# Shaping a nanobody against a Copia-like domain protein

The target is the Retrotransposon Copia-like N-terminal domain-containing protein from Phaseoleae.

Target sequence: MASLGPILPISGTPTITTEKLNGKNYLSWAASMELWFLGQGYHNHLEMEDPEGSDESRAKWKKLDFQLCVVLWQSVETGILGTLRAFKTCYSFWKKAQNIYANDI

Starting nanobody, numbered sequentially rather than by an antibody scheme: QVQLVESGGGLVQAGGSLRLSCTASGRTFSIVNMAWFRQAPGKEREFLATVIWSDGSTYYMDSVKGRFTISRDKGKNTVYLQMDSLKPEDTAVYYCTALALYGGLKRYWGQGTQVTVSS

The predicted pose of the binder on its target:
């Protein structure tokens, strides 16, 4: 069984284990990743592309967002990553994954 | 849409116990997980515990592990937080949240219930 091991947070947040997205497990994968983002305090990165704010605060957002997007890239199986790699924000990745793989819900 | 109503908050002495409940209601929806958060004045909202709706798996923050127990009743669409050995630092507004399918996968939040632990 191929699985993503514990997604370890910065101190004090939940550890959530999930199998990598494989085309058959979207609901399980999405629920695990969404909960991880929520526990880290980053759920709004799944809900919006870019917040309103100063240039400085938006730059900080974008830097963190890309680091989080790398976590999302690592959470999908290699064959799927080829399809999703072009999406370099958490929001765009999340919406595209939902669009492609949520048909089985 | 999905609505979450918390109950069971109140004033309790240190060392005491309290049980929070939260019921999800609405038109056709499916719960994927439910969780509890809390927010003390002047602090950021803190994740406490979650339960996966399908299999009952639970996860706890270290700060509450062993003292708090999350559980669910699928038939009532209700999640519980049993809080034992309460300390003054547990004083906060406690929020219920649910990830649910309702036309799409979305997270819903309750209004919160106050828990106050006196010395």
């Amino acid at each position: 069984m191929a699985s993503l091991g514990p997604i370890l947070p910065i101190s004090g947040t939940p550890t959530i284990t999930t199998e990598k997205l494989n085309g058959k497990n979207y609901l399980s994968w999405a629920a695990s990743m969404e909960l991880w983002f929520l526990g880290q305090g980053y759920h709004n990165h799944l809900e919006m592309e870019d917040p309103e704010g100063s240039d400085e605060s938006r730059a900080k957002w974008k830097k963190l967002d890309f680091q989080l997007c790398v976590v999302l890239w690592q959470s999908v199986e290699t064959g799927i990553l080829g399809t999703l790699r072009a999406f370099k924000t958490c929001y765009s990745f999340w919406k595209k994954a939902q669009n492609i793989y949520a048909n089985d819900i | 849409q999905v609505q979450l109503v918390e109950s069971g908050g109140g004033l309790v002495q240190a060392g005491g116990s309290l049980r929070l409940s939260c019921t999800a209601s609405g038109r056709t929806f499916s719960i994927v997980n439910m969780a509890w958060f809390r927010q003390a004045p002047g602090k950021e909202r803190e994740f406490l515990a979650t339960v996966i709706w399908s299999d009952g798996s639970t996860y706890y923050m270290d700060s509450v592990k062993g003292r708090f127990t999350i559980s669910r009743d699928k038939g009532k669409n209700t999640v519980y937080l049993q809080m034992d050995s309460l300390k003054p630092e547990d004083t906060a507004v406690y929020y219920c949240t649910a990830l649910a399918l309702y036309g799409g996968l979305k997270r819903y939040w309750g209004q919160g219930t106050q828990v106050t632990v006196s010395s």

All structures and binding outcomes here are computational predictions, and none has been measured.

## CDR3 and the target helices

The first candidate carries N33E and L105Y, and with these changes the binder ends up binding far worse in the prediction. In the starting design, binder L105 in CDR3 rests on target L27 and A30, while N33 in CDR1 only grazes target A31, E34 and L35. The candidate cannot be placed reliably. A bulky tyrosine may crowd the nonpolar patch, or the new glutamate may repel target E34. The starting design remains the incumbent, the best design so far.

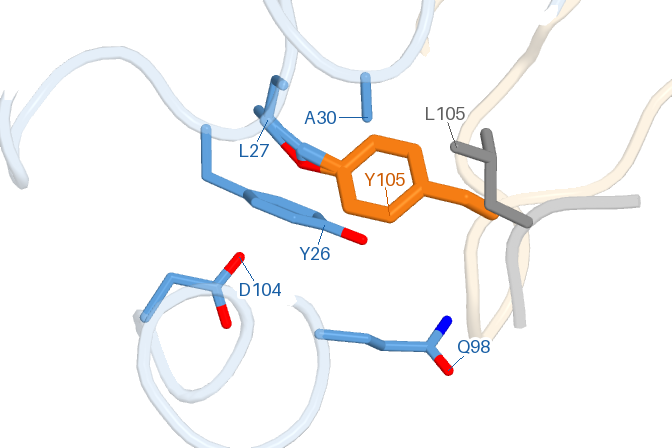
L105Y near target Y26, L27 and A30, with the old side chain gray, the new one orange and target residues blue. The close-ups each come from a single predicted structure, whose polar contacts are dashed; the text follows the consensus of the predictions, so the two can differ.

The I52T and L101W variant, set against the incumbent, is predicted to be a stronger binder. Binder L101 lies against target L27 and I105, whereas tryptophan, in a shifted pose, meets target A102 and I105. Binder position 52 gives up a faint contact with target L35, and R107 loses its close packing with target E34 but keeps their salt bridge. The broad indole ring may bury more nonpolar surface, though neither change is tested alone. Both are carried forward.

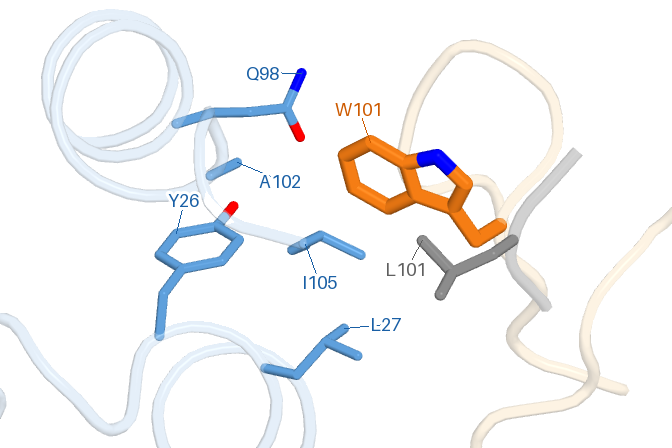
L101W among target Y26, L27, Q98, A102 and I105.

Per the model, V32K with G104T probably does not alter affinity. Binder V32 sits against target L27, but lysine only brushes L27 and A31. Threonine adds a hydrogen bond to target Q98, and binder W101 and L105 both settle onto target L27. Gains and losses may cancel, and the incumbent stays.

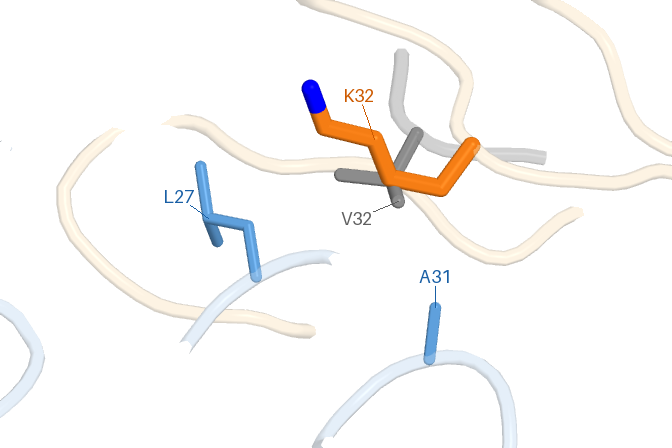
V32K beside target L27 and A31.

Put simply, Y59H with R107N is predicted to make this binder stick far less tightly. Binder R107 forms a salt bridge with target E34 and lies along L38, while Y59 skims target P14 and T15. No dependable pose emerges, but a short, neutral asparagine plausibly lacks the reach to replace arginine. The histidine may also contribute, and neither change is kept.

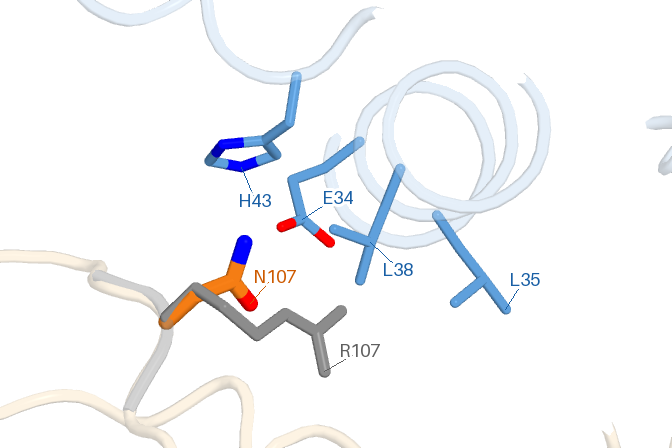
R107N laid onto the earlier pose, near target E34, L38 and H43.

The expectation for W101F with L105R is that binding weakens greatly. In the incumbent, W101 contacts target A102 and I105, and binder L105 sits loosely by target Y26, L27, A30 and Q98. The candidate's position is uncertain. A charge beside this largely nonpolar surface could be costly, as could the smaller ring, and the pair is dropped.

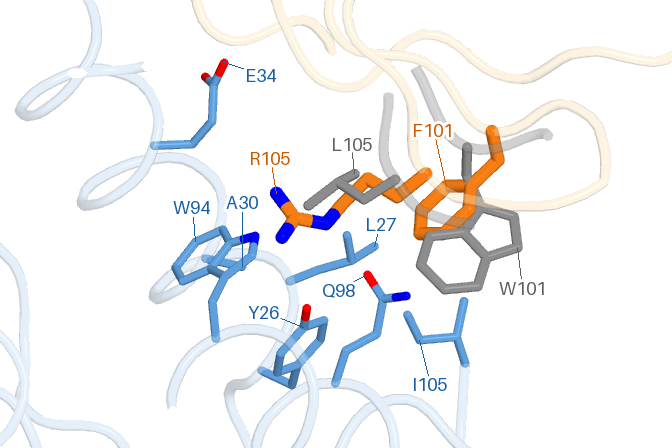
W101F and L105R laid onto the earlier pose, near target Y26, L27, A30 and I105.

## CDR2 and the middle of CDR3

Swap in Y59I and G104P, and the model gives a stronger binder. Isoleucine fits against P14 in a target loop, which tyrosine only skimmed. Proline, like glycine before it, hardly reaches target Q98, but binder W101 gains contact with target L27, and binder L105 with target L27 and A30. A better nonpolar fit in CDR2 or a stiffer CDR3 could explain the gain. Both changes join the incumbent.

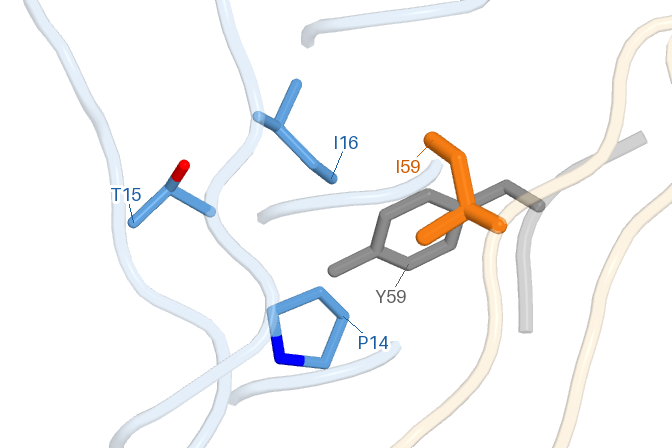
Y59I beside target P14, T15 and I16.

As for G103V with L105R, predicted binding ends up far worse. Binder G103 has no lasting target contact, but L105 now rests firmly on target L27 and A30. The model finds no convincing placement. Arginine again seems a poor match for that patch, although valine could also restrict a turn that glycine allows. The incumbent stands.

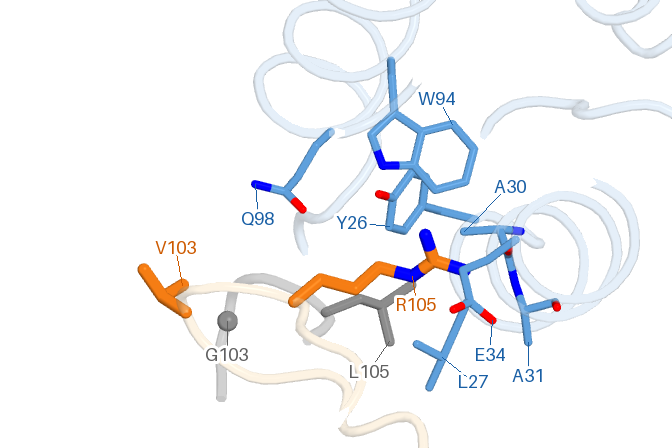
G103V and L105R laid onto the earlier pose, near target L27, A30 and E34.

The V32I and W101L variant is computed to be a much weaker binder than the incumbent. Isoleucine preserves valine's contact with target L27. Tryptophan, however, spans target Y26, L27 and A102, and leucine trades all of these for target I105. That lost coverage is the likelier cause, and the candidate is set aside.

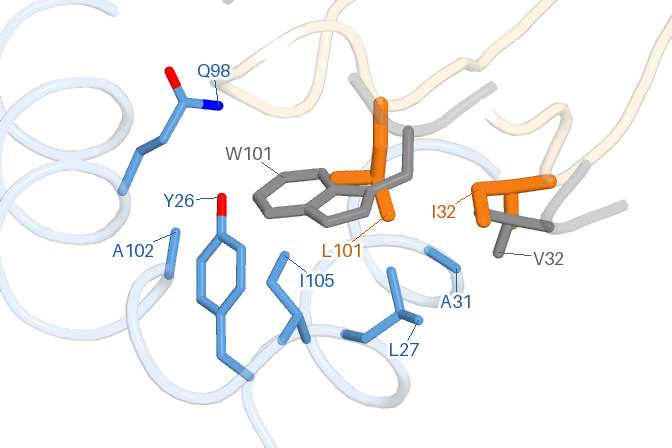
V32I and W101L among target Y26, L27, A102 and I105.

W101F and L105R return on the current incumbent, and per the model they probably lower affinity sharply. They replace both the tryptophan covering target Y26, L27 and A102 and the leucine covering target L27 and A30. Once more no trustworthy pose results, so having I59 and P104 in the binder does not rescue the pair.

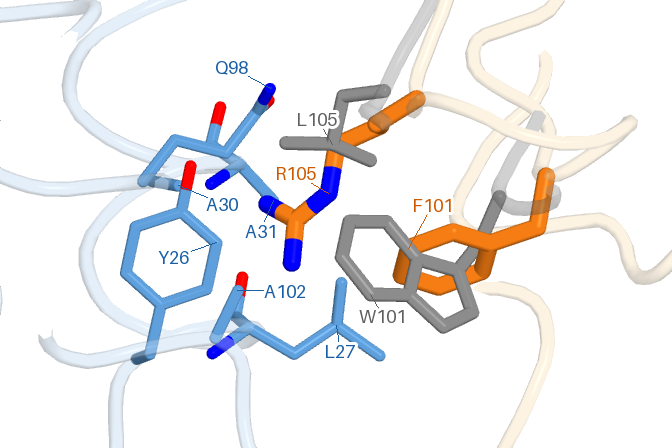
W101F and L105R laid onto the earlier pose, near target Y26, L27, A30 and A102.

## The surface around target L27, A31 and Q98

I59T with L99F, put simply, is expected to make the binder stick less tightly. Threonine lets go of target P14. Phenylalanine keeps leucine's contacts with target A31 and E34, yet binder W101 separates from target L27 and binder L105 from target A30. The ring may displace its CDR3 neighbours, or the lost CDR2 contact may matter. Neither change is retained.

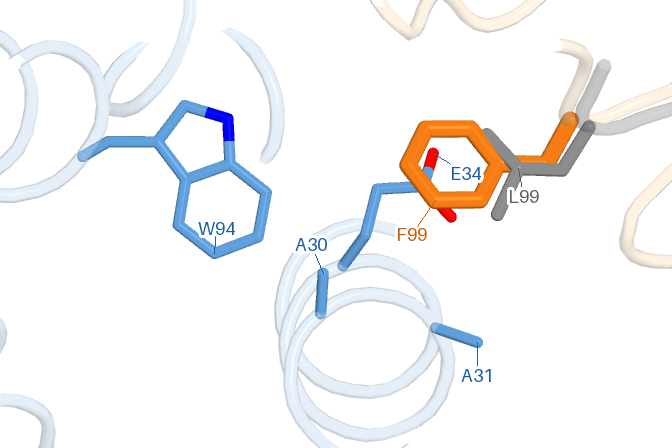
L99F beside target A30, A31, E34 and W94.

The prediction for N33T with W101L is that binding weakens greatly. Binder position 33 stays marginal to target A31, while leucine holds target L27 but gives up Y26 and A102. Binder I59 and M61 also leave target P14, and binder L105 leaves target L27. New contacts from binder F37 to target L35 and from R107 to target E34 apparently cannot compensate, so the incumbent keeps its tryptophan.

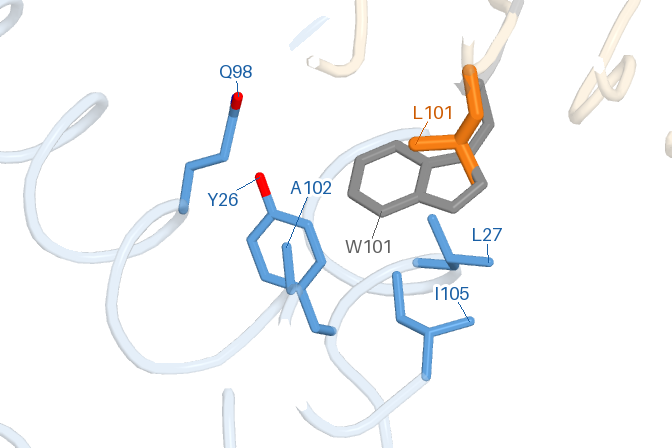
W101L among target Y26, L27, A102 and I105.

Swap in W101M and P104G, and the nanobody ends up a weaker binder in the model. Methionine merely brushes target L27, suggesting that a slender, flexible chain covers this patch less well than indole. Glycine stays at the fringe of target Q98, and binder I59 loses target P14. The incumbent is unchanged.

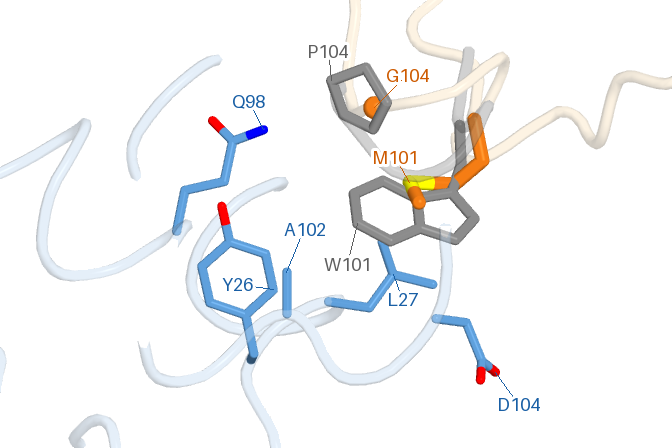
W101M and P104G near target Y26, L27, Q98 and A102.

As for T52M with P104G, the binder is predicted to bind about as well as before. Neither residue at binder position 52 engages the target consistently. Binder W101 exchanges target L27 for Q98, and binder L105 loosens from target L27 and A30, so the contacts do not readily explain the tie. The incumbent stays, but its proline appears dispensable, at least alongside M52.

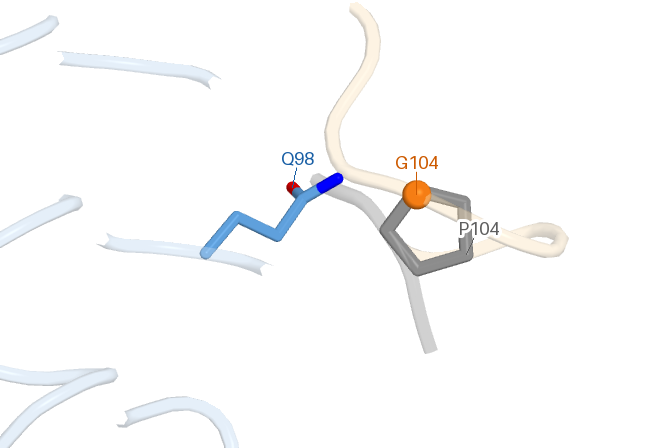
P104G beside target Q98.

The V32A and L99A variant, set against the incumbent, is a weaker predicted binder. Binder V32 contacts target L27, and L99 contacts target A31 and E34, whereas the alanines make only glancing contact. CDR3 rearranges its grip, with W101 exchanging target A102 for A30 and binder L105 exchanging target L27 for E34. The methyl groups probably leave space unfilled, and both changes are discarded.

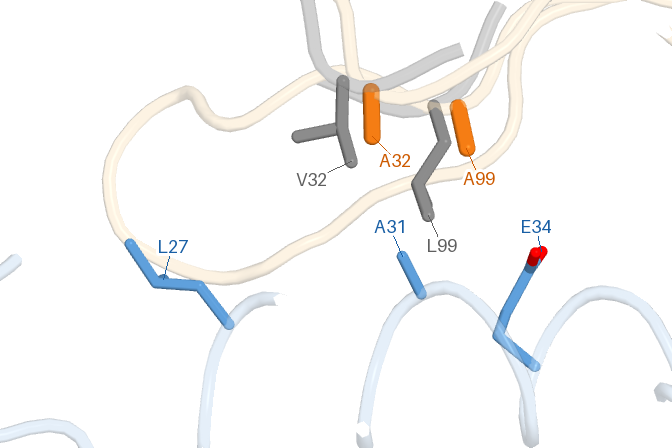
V32A and L99A near target L27, A31 and E34.

Per the model, L99I with L105R probably lowers affinity by a wide margin. Arginine forms a salt bridge with target E34 in place of leucine's contacts with target L27 and A30, and isoleucine meets target A31 and L35. The pose shifts, bringing binder N33 onto target A31 and binder A35 and F37 onto target L35, while binder I59 and M61 leave target P14. A new salt bridge seems insufficient to repay the disturbed nonpolar packing, and the incumbent holds.

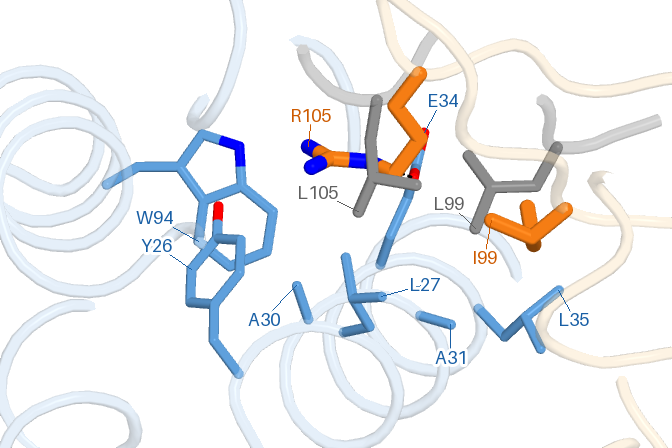
L99I and L105R among target L27, A30, A31, E34 and L35.

## CDR3 from position 101 to 107

In short, L105H with R107T makes the modelled binder stick far less tightly. The pair removes both the leucine on target L27 and A30 and the arginine on target E34 and L38. With no reliable pose, the damage cannot be divided between the more polar histidine and the short, uncharged threonine. Neither goes forward.

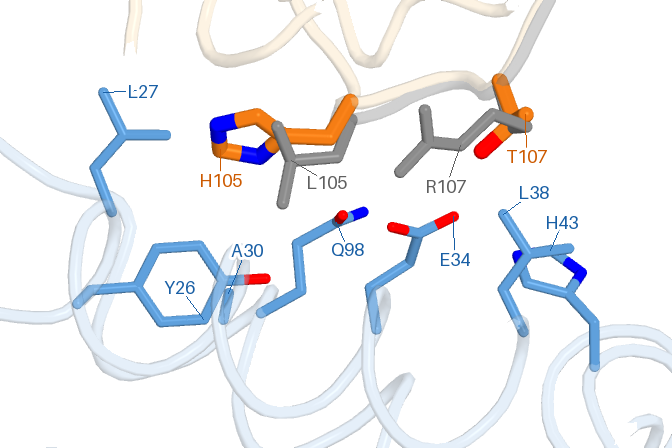
L105H and R107T laid onto the earlier pose, near target L27, A30, E34 and L38.

The expectation is that W101I with P104L leaves binding about unchanged. Isoleucine contacts target L27 and I105 in place of tryptophan's Y26, L27 and A102, while leucine reaches target Q98 more fully than proline does. That added contact may offset the smaller side chain at binder position 101. The incumbent stays, although tryptophan is evidently not the only workable choice.

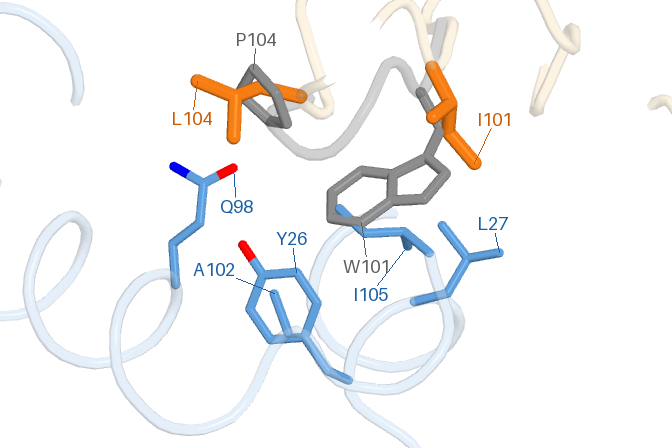
W101I and P104L among target L27, Q98, A102 and I105.

Swap in P104S and R107Q, and the binder is predicted to bind much like the incumbent. Serine remains peripheral to target Q98. Glutamine loses the salt bridge but hydrogen bonds to target E34 and H43 and still lies along L38. The pose shifts toward target A31 and L35, loosening binder I59, L99 and L105 from target P14, E34 and L27, respectively. Glutamine may supply reach that asparagine and threonine lack, but the pair is not adopted.

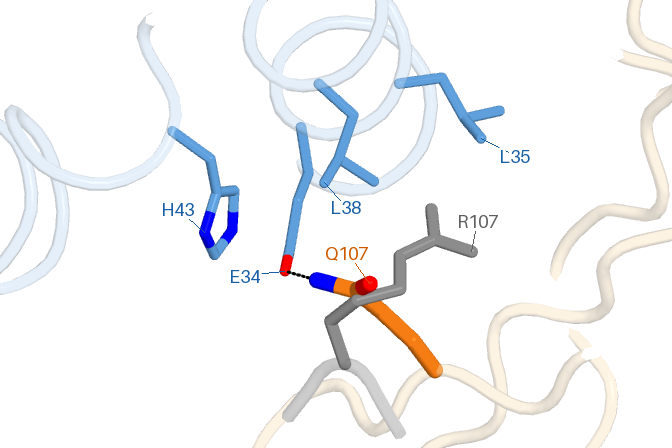
R107Q beside target E34, L35, L38 and H43.

As for F29S with G103K, the binder ends up with better predicted binding. Binder position 29 makes no persistent target contact before or after. Where glycine offered none either, lysine lies against target I105 and hydrogen bonds to its backbone, although binder I59 slips from target P14. The lysine's new contact is a plausible cause, but an indirect effect of serine on CDR1 cannot be excluded. Both changes are kept.

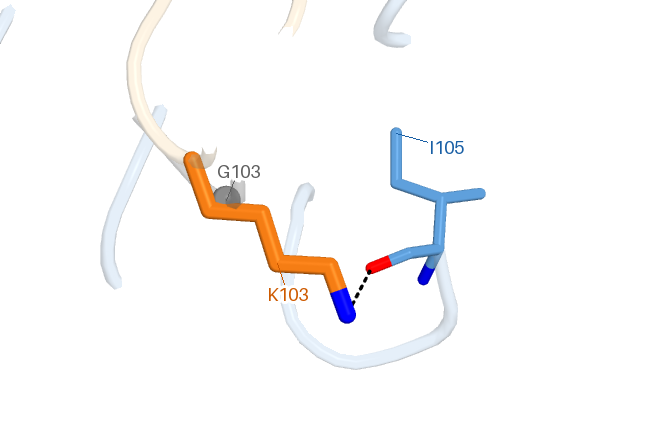
G103K beside target I105.

## The whole interface

This last candidate is the best overall, combining F29S, I52T, Y59I, L101W, G103K and G104P. It is predicted to bind far better than the starting design, and its interface is modelled with confidence.

Final sequence: QVQLVESGGGLVQAGGSLRLSCTASGRTSSIVNMAWFRQAPGKEREFLATVTWSDGSTIYMDSVKGRFTISRDKGKNTVYLQMDSLKPEDTAVYYCTALAWYKPLKRYWGQGTQVTVSS

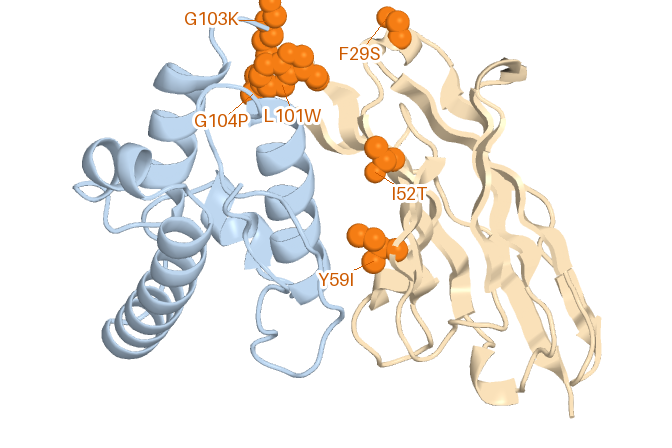
The final complex, with the target pale blue, the binder pale orange and side chains that differ from the start as orange spheres.

The predictions favor a largely nonpolar grip on the target helices, led by CDR3. At binder position 101 they prefer tryptophan, which spans target Y26, L27, A102 and I105, although isoleucine keeps pace when paired with binder L104. They favor leucine at binder position 105 for target L27 and A30, leucine at 99 for target A31 and E34, and valine at 32 for target L27. Binder F37, F47, T50, M61 and W109 together cover target P14, L35, L38 and G39, but are never varied.

Long side chains with polar tips suit two binder sites. Arginine at 107, or glutamine in a shifted pose, reaches target E34 while lying along L38, and lysine at 103 reaches the backbone of target I105. Binder position 104 accepts several kinds of side chain.

The predictions argue against charged or aromatic replacements for binder L105, short residues at 107, leucine or methionine at 101, and trimming both 32 and 99 to alanine. Because every candidate carries paired changes, each of these preferences is an inference from the combinations tried.